Engineer: The target is an SDR family oxidoreductase from the Terrabacteria group, possibly one domain of it: MDIRVNSVAPGAIDTPMLRGALEQFGFTEEEYAPQLSLLNRFGKASEIAQASLWLASDASSYVTGTTIHVDAGYTSR

The starting design is a 68-residue minibinder: GRTYDLKIVRDRDKDTAKVYLFDSEKGVALGERTIPLNDVDELANLILEADPSGPLSYFRVIVEDPPQ

Structure prediction before any mutation:
Amino acid sequence: MDIRVNSVAPGAIDTPMLRGALEQFGFTEEEYAPQLSLLNRFGKASEIAQASLWLASDASSYVTGTTIHVDAGYTSR
Amino acid sequence: GRTYDLKIVRDRDKDTAKVYLFDSEKGVALGERTIPLNDVDELANLILEADPSGPLSYFRVIVEDPPQ
Repeated sequence: MDIRVNSVAPGAIDTPMLRGALEQFGFTEEEYAPQLSLLNRFGKASEIAQASLWLASDASSYVTGTTIHVDAGYTSR
Repeated sequence: GRTYDLKIVRDRDKDTAKVYLFDSEKGVALGERTIPLNDVDELANLILEADPSGPLSYFRVIVEDPPQ
């Protein structure tokens, strides 16, 4: 039995918290997302889930101890 | 932002996974589910329960196969 541990670091994800903040301050996604994303959009929880499932699969069997940034380039800017 | 633990215990015989979500900083369980293996939508729903705030949050993904 093997245990592998990695991290997924999301960028700006379309969630109730983020949408609530946009509404409170009067920003649209078009205005705000380019500040956080090279893809000029928020990510989806399903895009985080895909990375997590890849880390859980045998396709990543040699991957442990790392952080996968699923953030549309936020940390690379 | 917050740190979460996402523990995935696979059952390849049943083609399912038990998925546990914890708030690591508070030490509290936020949820658990048994999902079909590789079910993106069910896992996404669990991630949304954490309501991640983006770059200040991350998920520690812990993958175990069950003992024989």

Where does it sit?

Analyst: Its fourth strand pairs with the target strand running from Arg4 to Pro10, and its helix and first strand cover the target helix spanning Ala45 to Ala56. The loop after the binder's helix reaches toward target Gly11 through Met17. Every structure and binding outcome here is computed, with nothing measured.

Engineer: Binder Pro55, in that loop, rests against target Gly11 and Tyr74. Does proline 55 to leucine improve predicted binding, or is it a liability?

Analyst: Neither; it's neutral. Leucine meets target Ala12 and Leu18 instead, and binder Gly54 gains a backbone hydrogen bond to target Ile13. This looks like an even trade, and the start remains the working design.

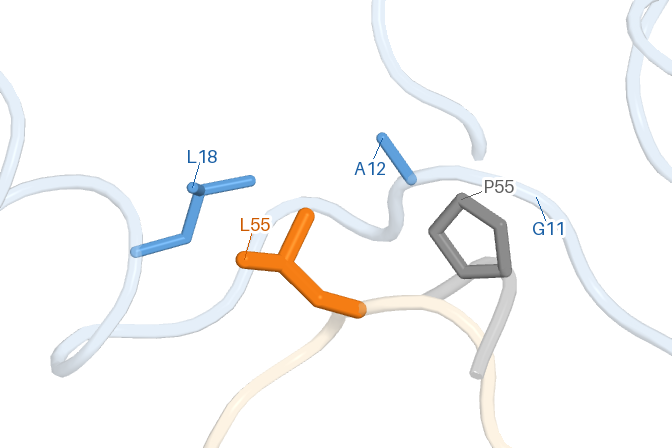
Proline 55 to leucine near target Gly11, Ala12 and Leu18, with the old binder overlaid on the new pose, the old side chain gray, the new one orange and target residues blue. These views use one predicted model apiece and draw its polar contacts as dashes; the text follows the consensus of the predictions, so the two can differ.

Engineer: On the pairing strand, binder Ile62 contacts target Val5. How does the isoleucine 62 to lysine variant compare in affinity?

Analyst: It is predicted to match the working design closely, so it isn't kept. Lysine touches target Ile3 as well as Val5, its long hydrocarbon stem probably standing in for isoleucine.

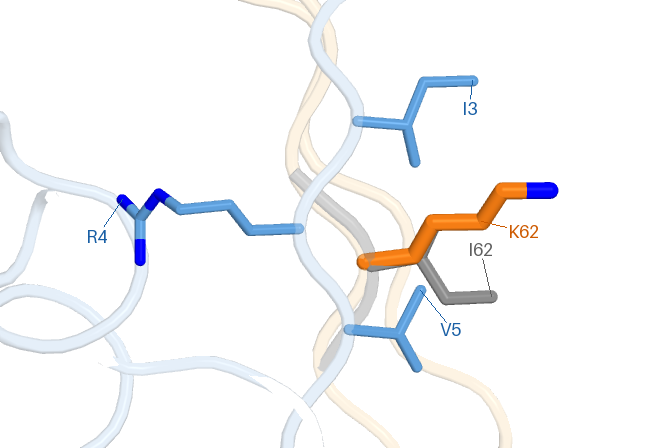
Isoleucine 62 to lysine, with target Ile3, Arg4 and Val5.

Engineer: Binder Phe59 pairs its backbone with target Val8 and leans on target Pro10. Following phenylalanine 59 to methionine, how does the binder fare?

Analyst: It is expected to bind comparably, and phenylalanine stays. The contact with target Pro10 goes, but the backbone bond survives and may matter more than the ring.

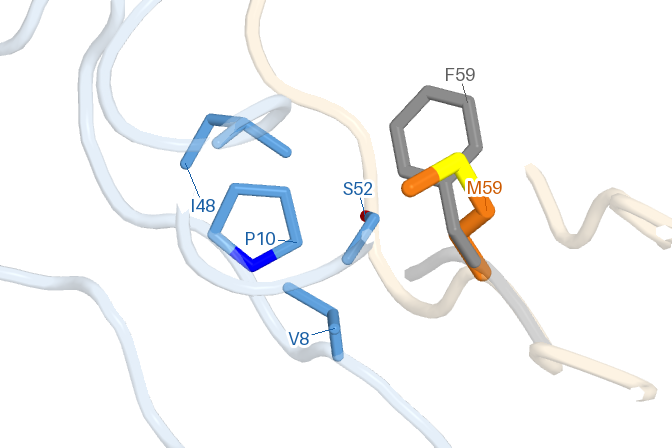
Phenylalanine 59 to methionine, with target Val8, Pro10, Ile48 and Ser52.

Engineer: One variant combines lysine 14 to arginine, glycine 54 to leucine and tyrosine 58 to arginine. The lysine, in a loop, has no lasting target contact, the glycine skims target Pro10 through Ala12, and the tyrosine covers target Ala9. Do these help or hurt?

Analyst: Neither, by prediction, and none is kept. Binder Arg14 finds no steady partner, while Leu54 and Arg58 only graze the target. The loop also loses contacts with target Gly11, Met17 and Tyr74, apparently at little cost.

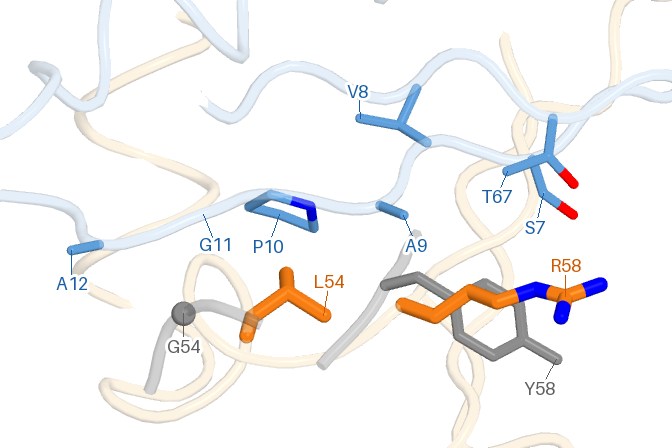
Tyrosine 58 to arginine and glycine 54 to leucine, with target Ser7 through Ala12 and Thr67.

Engineer: Binder Gly54 therefore still just skims the target. How does glycine 54 to proline compare with the working design?

Analyst: Its computed affinity is about the same, so glycine stays. Proline settles against target Pro10, but lost loop contacts with target Met17 and Tyr74 may offset that.

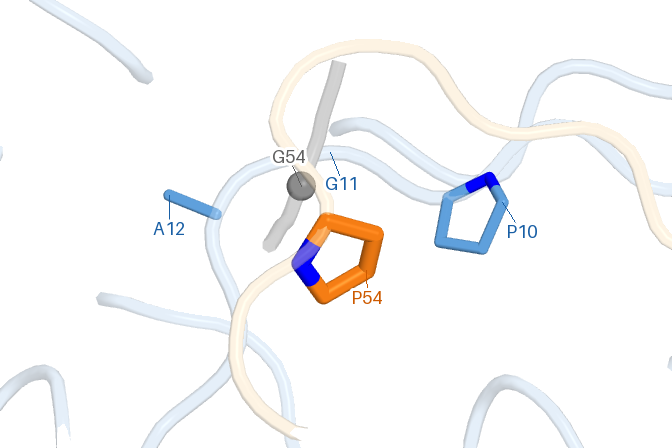
Glycine 54 to proline, with target Pro10, Gly11 and Ala12.

Engineer: Near the binder's end, Pro66 brushes target Met1. Following proline 66 to alanine, how does binding compare?

Analyst: The variant is predicted to bind better and becomes the working design. Alanine makes no lasting target contact, so the contacts don't explain the gain.

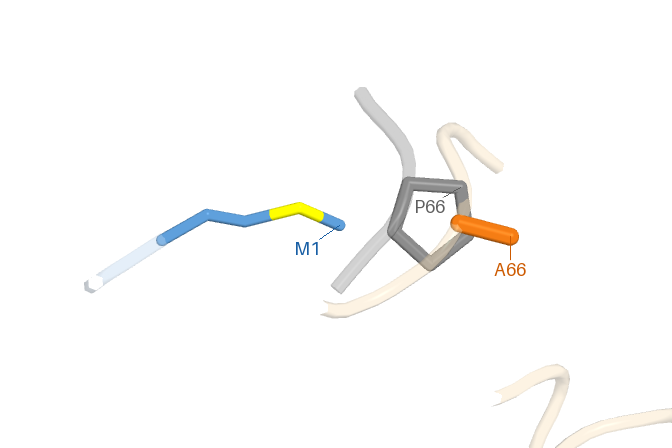
Proline 66 to alanine, with target Met1.

Engineer: In this design's loop, Gly54 grazes target Gly11 and Ala12, Pro55 has no steady partner, and Leu56 hardly reaches target Pro10. Do glycine 54 to leucine, proline 55 to serine and leucine 56 to phenylalanine together improve binding, or are they a liability?

Analyst: They improve predicted binding, and all three carry forward. The new leucine lies against target Ile13 and Ala45. Serine touches target Ala12 and hydrogen-bonds to the backbone of target Ile13. Phenylalanine makes backbone hydrogen bonds with target Pro10 and Gly11 and covers target Gly11, Ala12 and Tyr74. Binder Tyr58 also gains a hydrogen bond to target Ser7. Despite a few lost contacts nearby, the loop seems better seated, though no single replacement can take the credit.

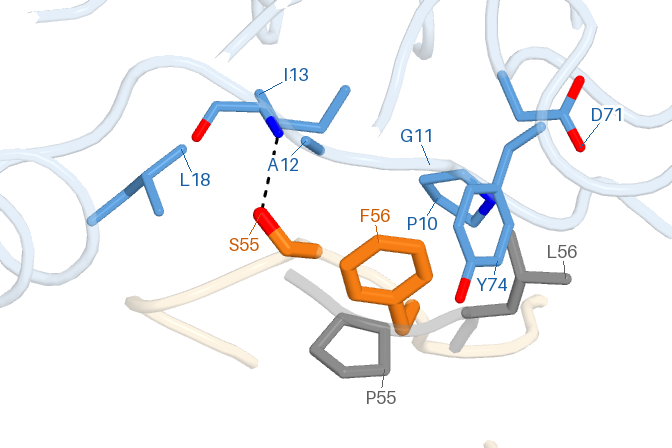
Leucine 56 to phenylalanine and proline 55 to serine, with target Pro10 through Ile13, Leu18, Asp71 and Tyr74.

Engineer: Binder Leu54 now bridges target Ile13 and Ala45. How does the leucine 54 to asparagine variant compare in affinity?

Analyst: It is predicted to fall short of the working design, so leucine stays. Asparagine keeps target Ile13 but loses Ala45. With the loop in this arrangement, a polar amide probably suits that nonpolar patch less well.

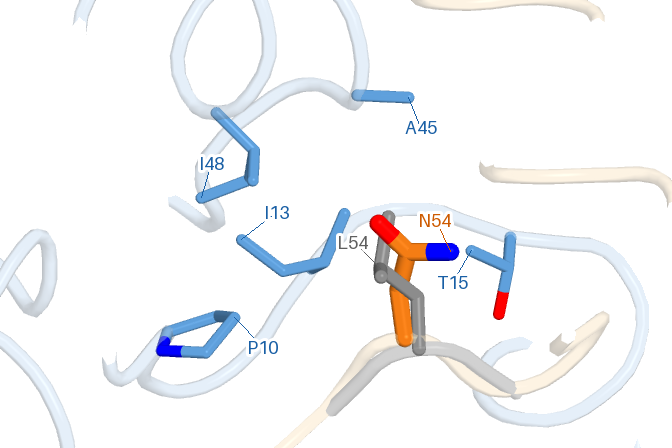
Leucine 54 to asparagine, with target Pro10, Ile13, Thr15, Ala45 and Ile48.

Engineer: Binder Ser57, ending the loop, only brushes target Val8 through Pro10. Following serine 57 to phenylalanine, how does the binder fare?

Analyst: Its modelled binding is far worse, and serine stays. The ring makes little contact itself. Binder Leu54 and Phe56 gain contacts, but binder Tyr58 loses its hold on target Ser7. Bulk may strain the entry into the strand, though the contacts alone don't explain so large a drop.

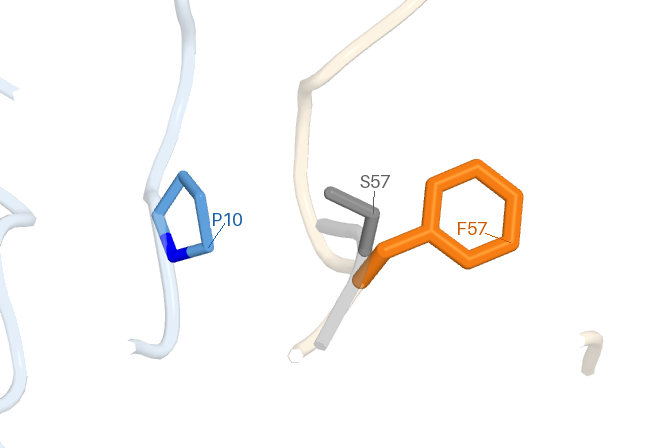
Serine 57 to phenylalanine, with target Pro10.

Engineer: In an earlier loop, binder Arg12 forms a salt bridge with target Asp58. Is arginine 12 to lysine an improvement or a liability?

Analyst: Neither; it's predicted to be neutral and isn't kept. Lysine preserves the bridge, suggesting that either positive side chain serves.

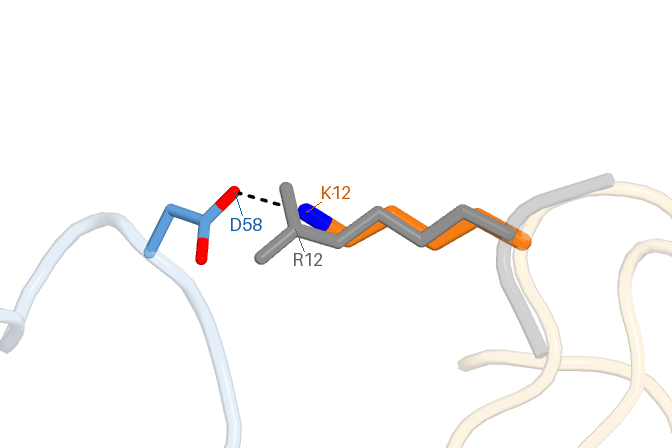
Arginine 12 to lysine, with target Asp58.

Engineer: On the first strand, binder Leu6 scarcely reaches target Ser52. How does leucine 6 to glutamine compare in affinity?

Analyst: It outperforms the working design in the predictions and is carried forward. Glutamine hydrogen-bonds to target Ser52, plausibly giving that small polar residue a partner that leucine cannot supply. Elsewhere, binder Leu48, Leu54 and Phe59 gain contacts with target Thr15, Ile48 and Val8, respectively, while binder Ser53 loses a hydrogen bond to target Thr15.

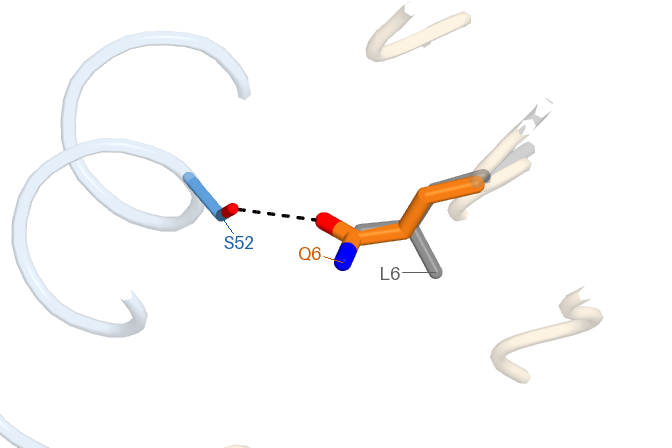
Leucine 6 to glutamine, with target Ser52.

Engineer: Binder Val63 pairs its backbone with target Arg4 and touches target Ala56. Following valine 63 to leucine, how does binding compare?

Analyst: It is computed to be comparable, so valine stays. Leucine keeps both interactions, although binder Arg10 loses its hydrogen bond to the backbone of target Ala56. There seems to be room for one more carbon.

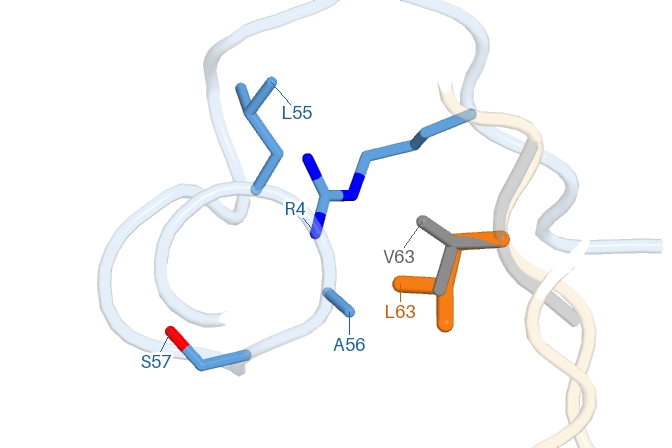
Valine 63 to leucine, with target Arg4, Leu55, Ala56 and Ser57.

Engineer: On the binder's helix, Val40 contacts target Ser46, Gln50 and Leu53. Binder Ser55 engages target Ala12 and Ile13, and binder Ile62 meets target Val5. Do valine 40 to alanine, serine 55 to glycine and isoleucine 62 to valine together help or hurt?

Analyst: Neither; predicted binding is about level, and the working design stands. Alanine retains only target Gln50, glycine loses the hydrogen bond, and the new valine still meets target Val5. The trimmed atoms appear dispensable, although opposing effects could be cancelling.

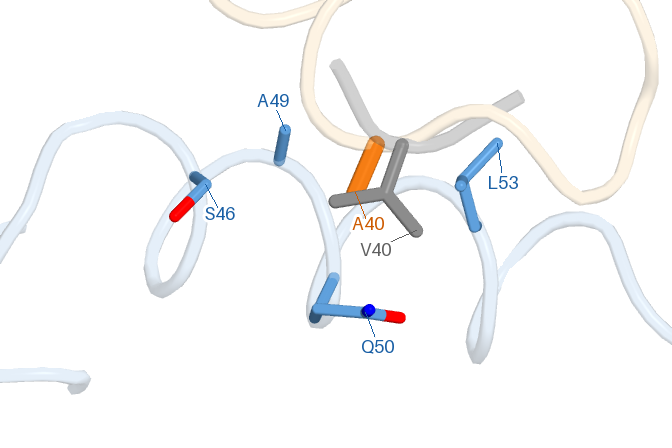
Valine 40 to alanine, with target Ser46, Ala49, Gln50 and Leu53.

Engineer: Midway along the pairing strand, binder Val61 bonds to the backbone of target Asn6 and rests on target Leu55. How does the valine 61 to tyrosine variant compare?

Analyst: Its predicted affinity falls far short, and it is dropped. Tyrosine keeps the backbone bond, contacts target Val8 and hydrogen-bonds to target Ser52, while binder Gln6 loses its own bond to that serine. The ring probably crowds the space between the target's strand and helix.

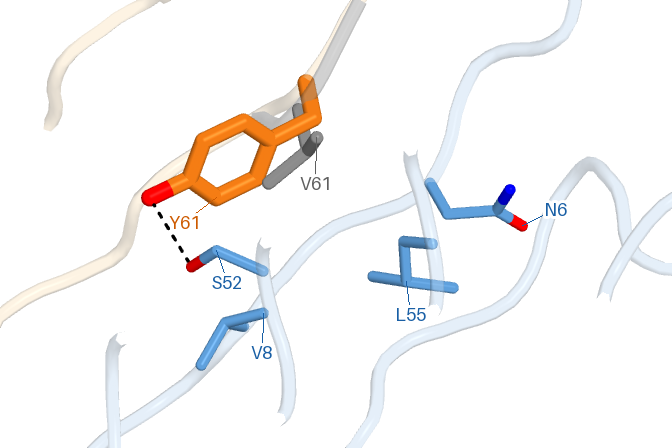
Valine 61 to tyrosine, with target Asn6, Val8, Ser52 and Leu55.

Engineer: With binder Val61 still against target Leu55, how does binding compare following valine 61 to phenylalanine?

Analyst: It is also predicted to be far worse, so valine stays. Phenylalanine keeps the backbone bond and touches target Ser52, Leu55 and Ala56, while binder Phe59 loses target Pro10. Binder Gln6 keeps its bond this time, so losing it cannot explain both results. Both rings cost binder Leu48 its contact with target Thr15, and excess bulk is the likelier shared cause.

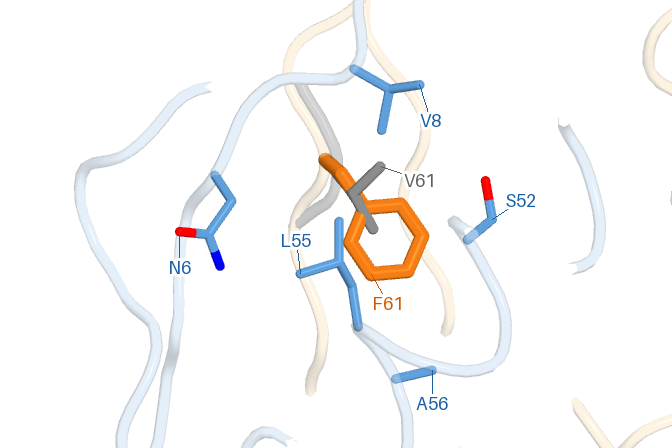
Valine 61 to phenylalanine, with target Asn6, Val8, Ser52, Leu55 and Ala56.

Engineer: Binder Tyr58 lies against target Ser7 and hydrogen-bonds to it. Does tyrosine 58 to valine improve binding, or is it a liability?

Analyst: Neither; it's modelled as neutral, and tyrosine stays. Valine only skims target Ser7 through Ala9, while binder Leu54 picks up target Pro10. The tyrosine's bond seems expendable, so its loss probably doesn't explain the drop with binder Phe57 either.

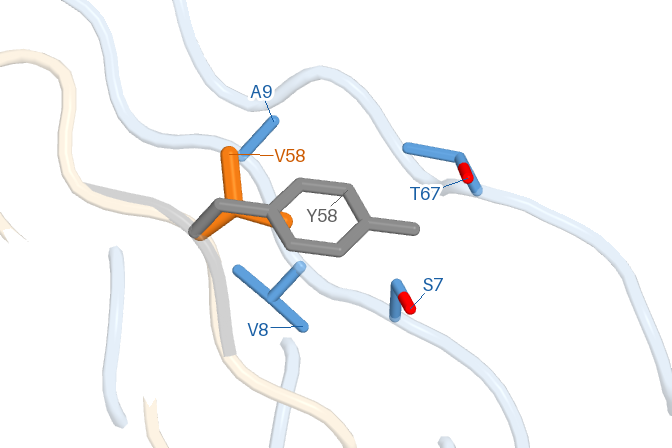
Tyrosine 58 to valine, with target Ser7, Val8, Ala9 and Thr67.

Engineer: On the binder's helix, Leu43 sits against target Ala49 and Leu53. How does leucine 43 to phenylalanine compare in affinity?

Analyst: It is expected to match the working design closely and isn't kept. The ring holds both contacts and adds target Ser52, while binder Ser53 loses target Met17. This position apparently accommodates a ring without benefiting from it.

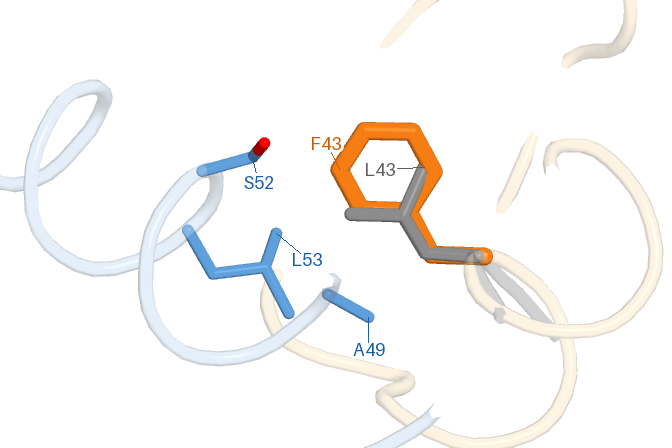
Leucine 43 to phenylalanine, with target Ala49, Ser52 and Leu53.

Engineer: Which design is best overall?

Analyst: The one carrying leucine 6 to glutamine, glycine 54 to leucine, proline 55 to serine, leucine 56 to phenylalanine and proline 66 to alanine. It is predicted to bind far better than the start, with a confidently modelled interface. Its sequence is: GRTYDQKIVRDRDKDTAKVYLFDSEKGVALGERTIPLNDVDELANLILEADPSLSFSYFRVIVEDAPQ

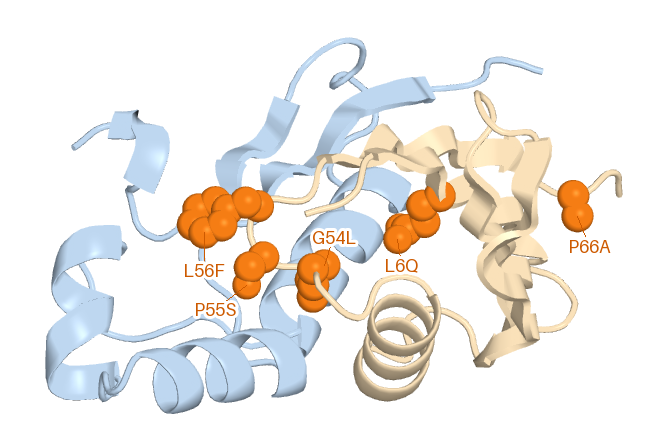
The whole final complex, with the target pale blue, the binder pale orange and side chains that differ from the start as orange spheres.

Engineer: What does this target want from a binder?

Analyst: The predictions favor a strand whose positions 59, 61 and 63 pair with the backbone of target Val8, Asn6 and Arg4, beside a nonpolar helix face at binder positions 40, 43, 44, 47 and 48. Binder Arg10 and a positive residue at 12 meet target Asp58, while glutamine at 6 offers target Ser52 a hydrogen bond.

In the binder's loop, they favor Leu54, Ser55 and Phe56 together, with a nonpolar side chain at 54 mattering in that setting and the serine seemingly replaceable. Alanine at binder position 66 is favored for reasons that remain unclear. Binder positions 43, 58, 59, 62 and 63 tolerate the replacements tried. The predictions argue against asparagine at 54 and, most strongly, against aromatic rings at 57 and 61, where compact serine and valine fare far better.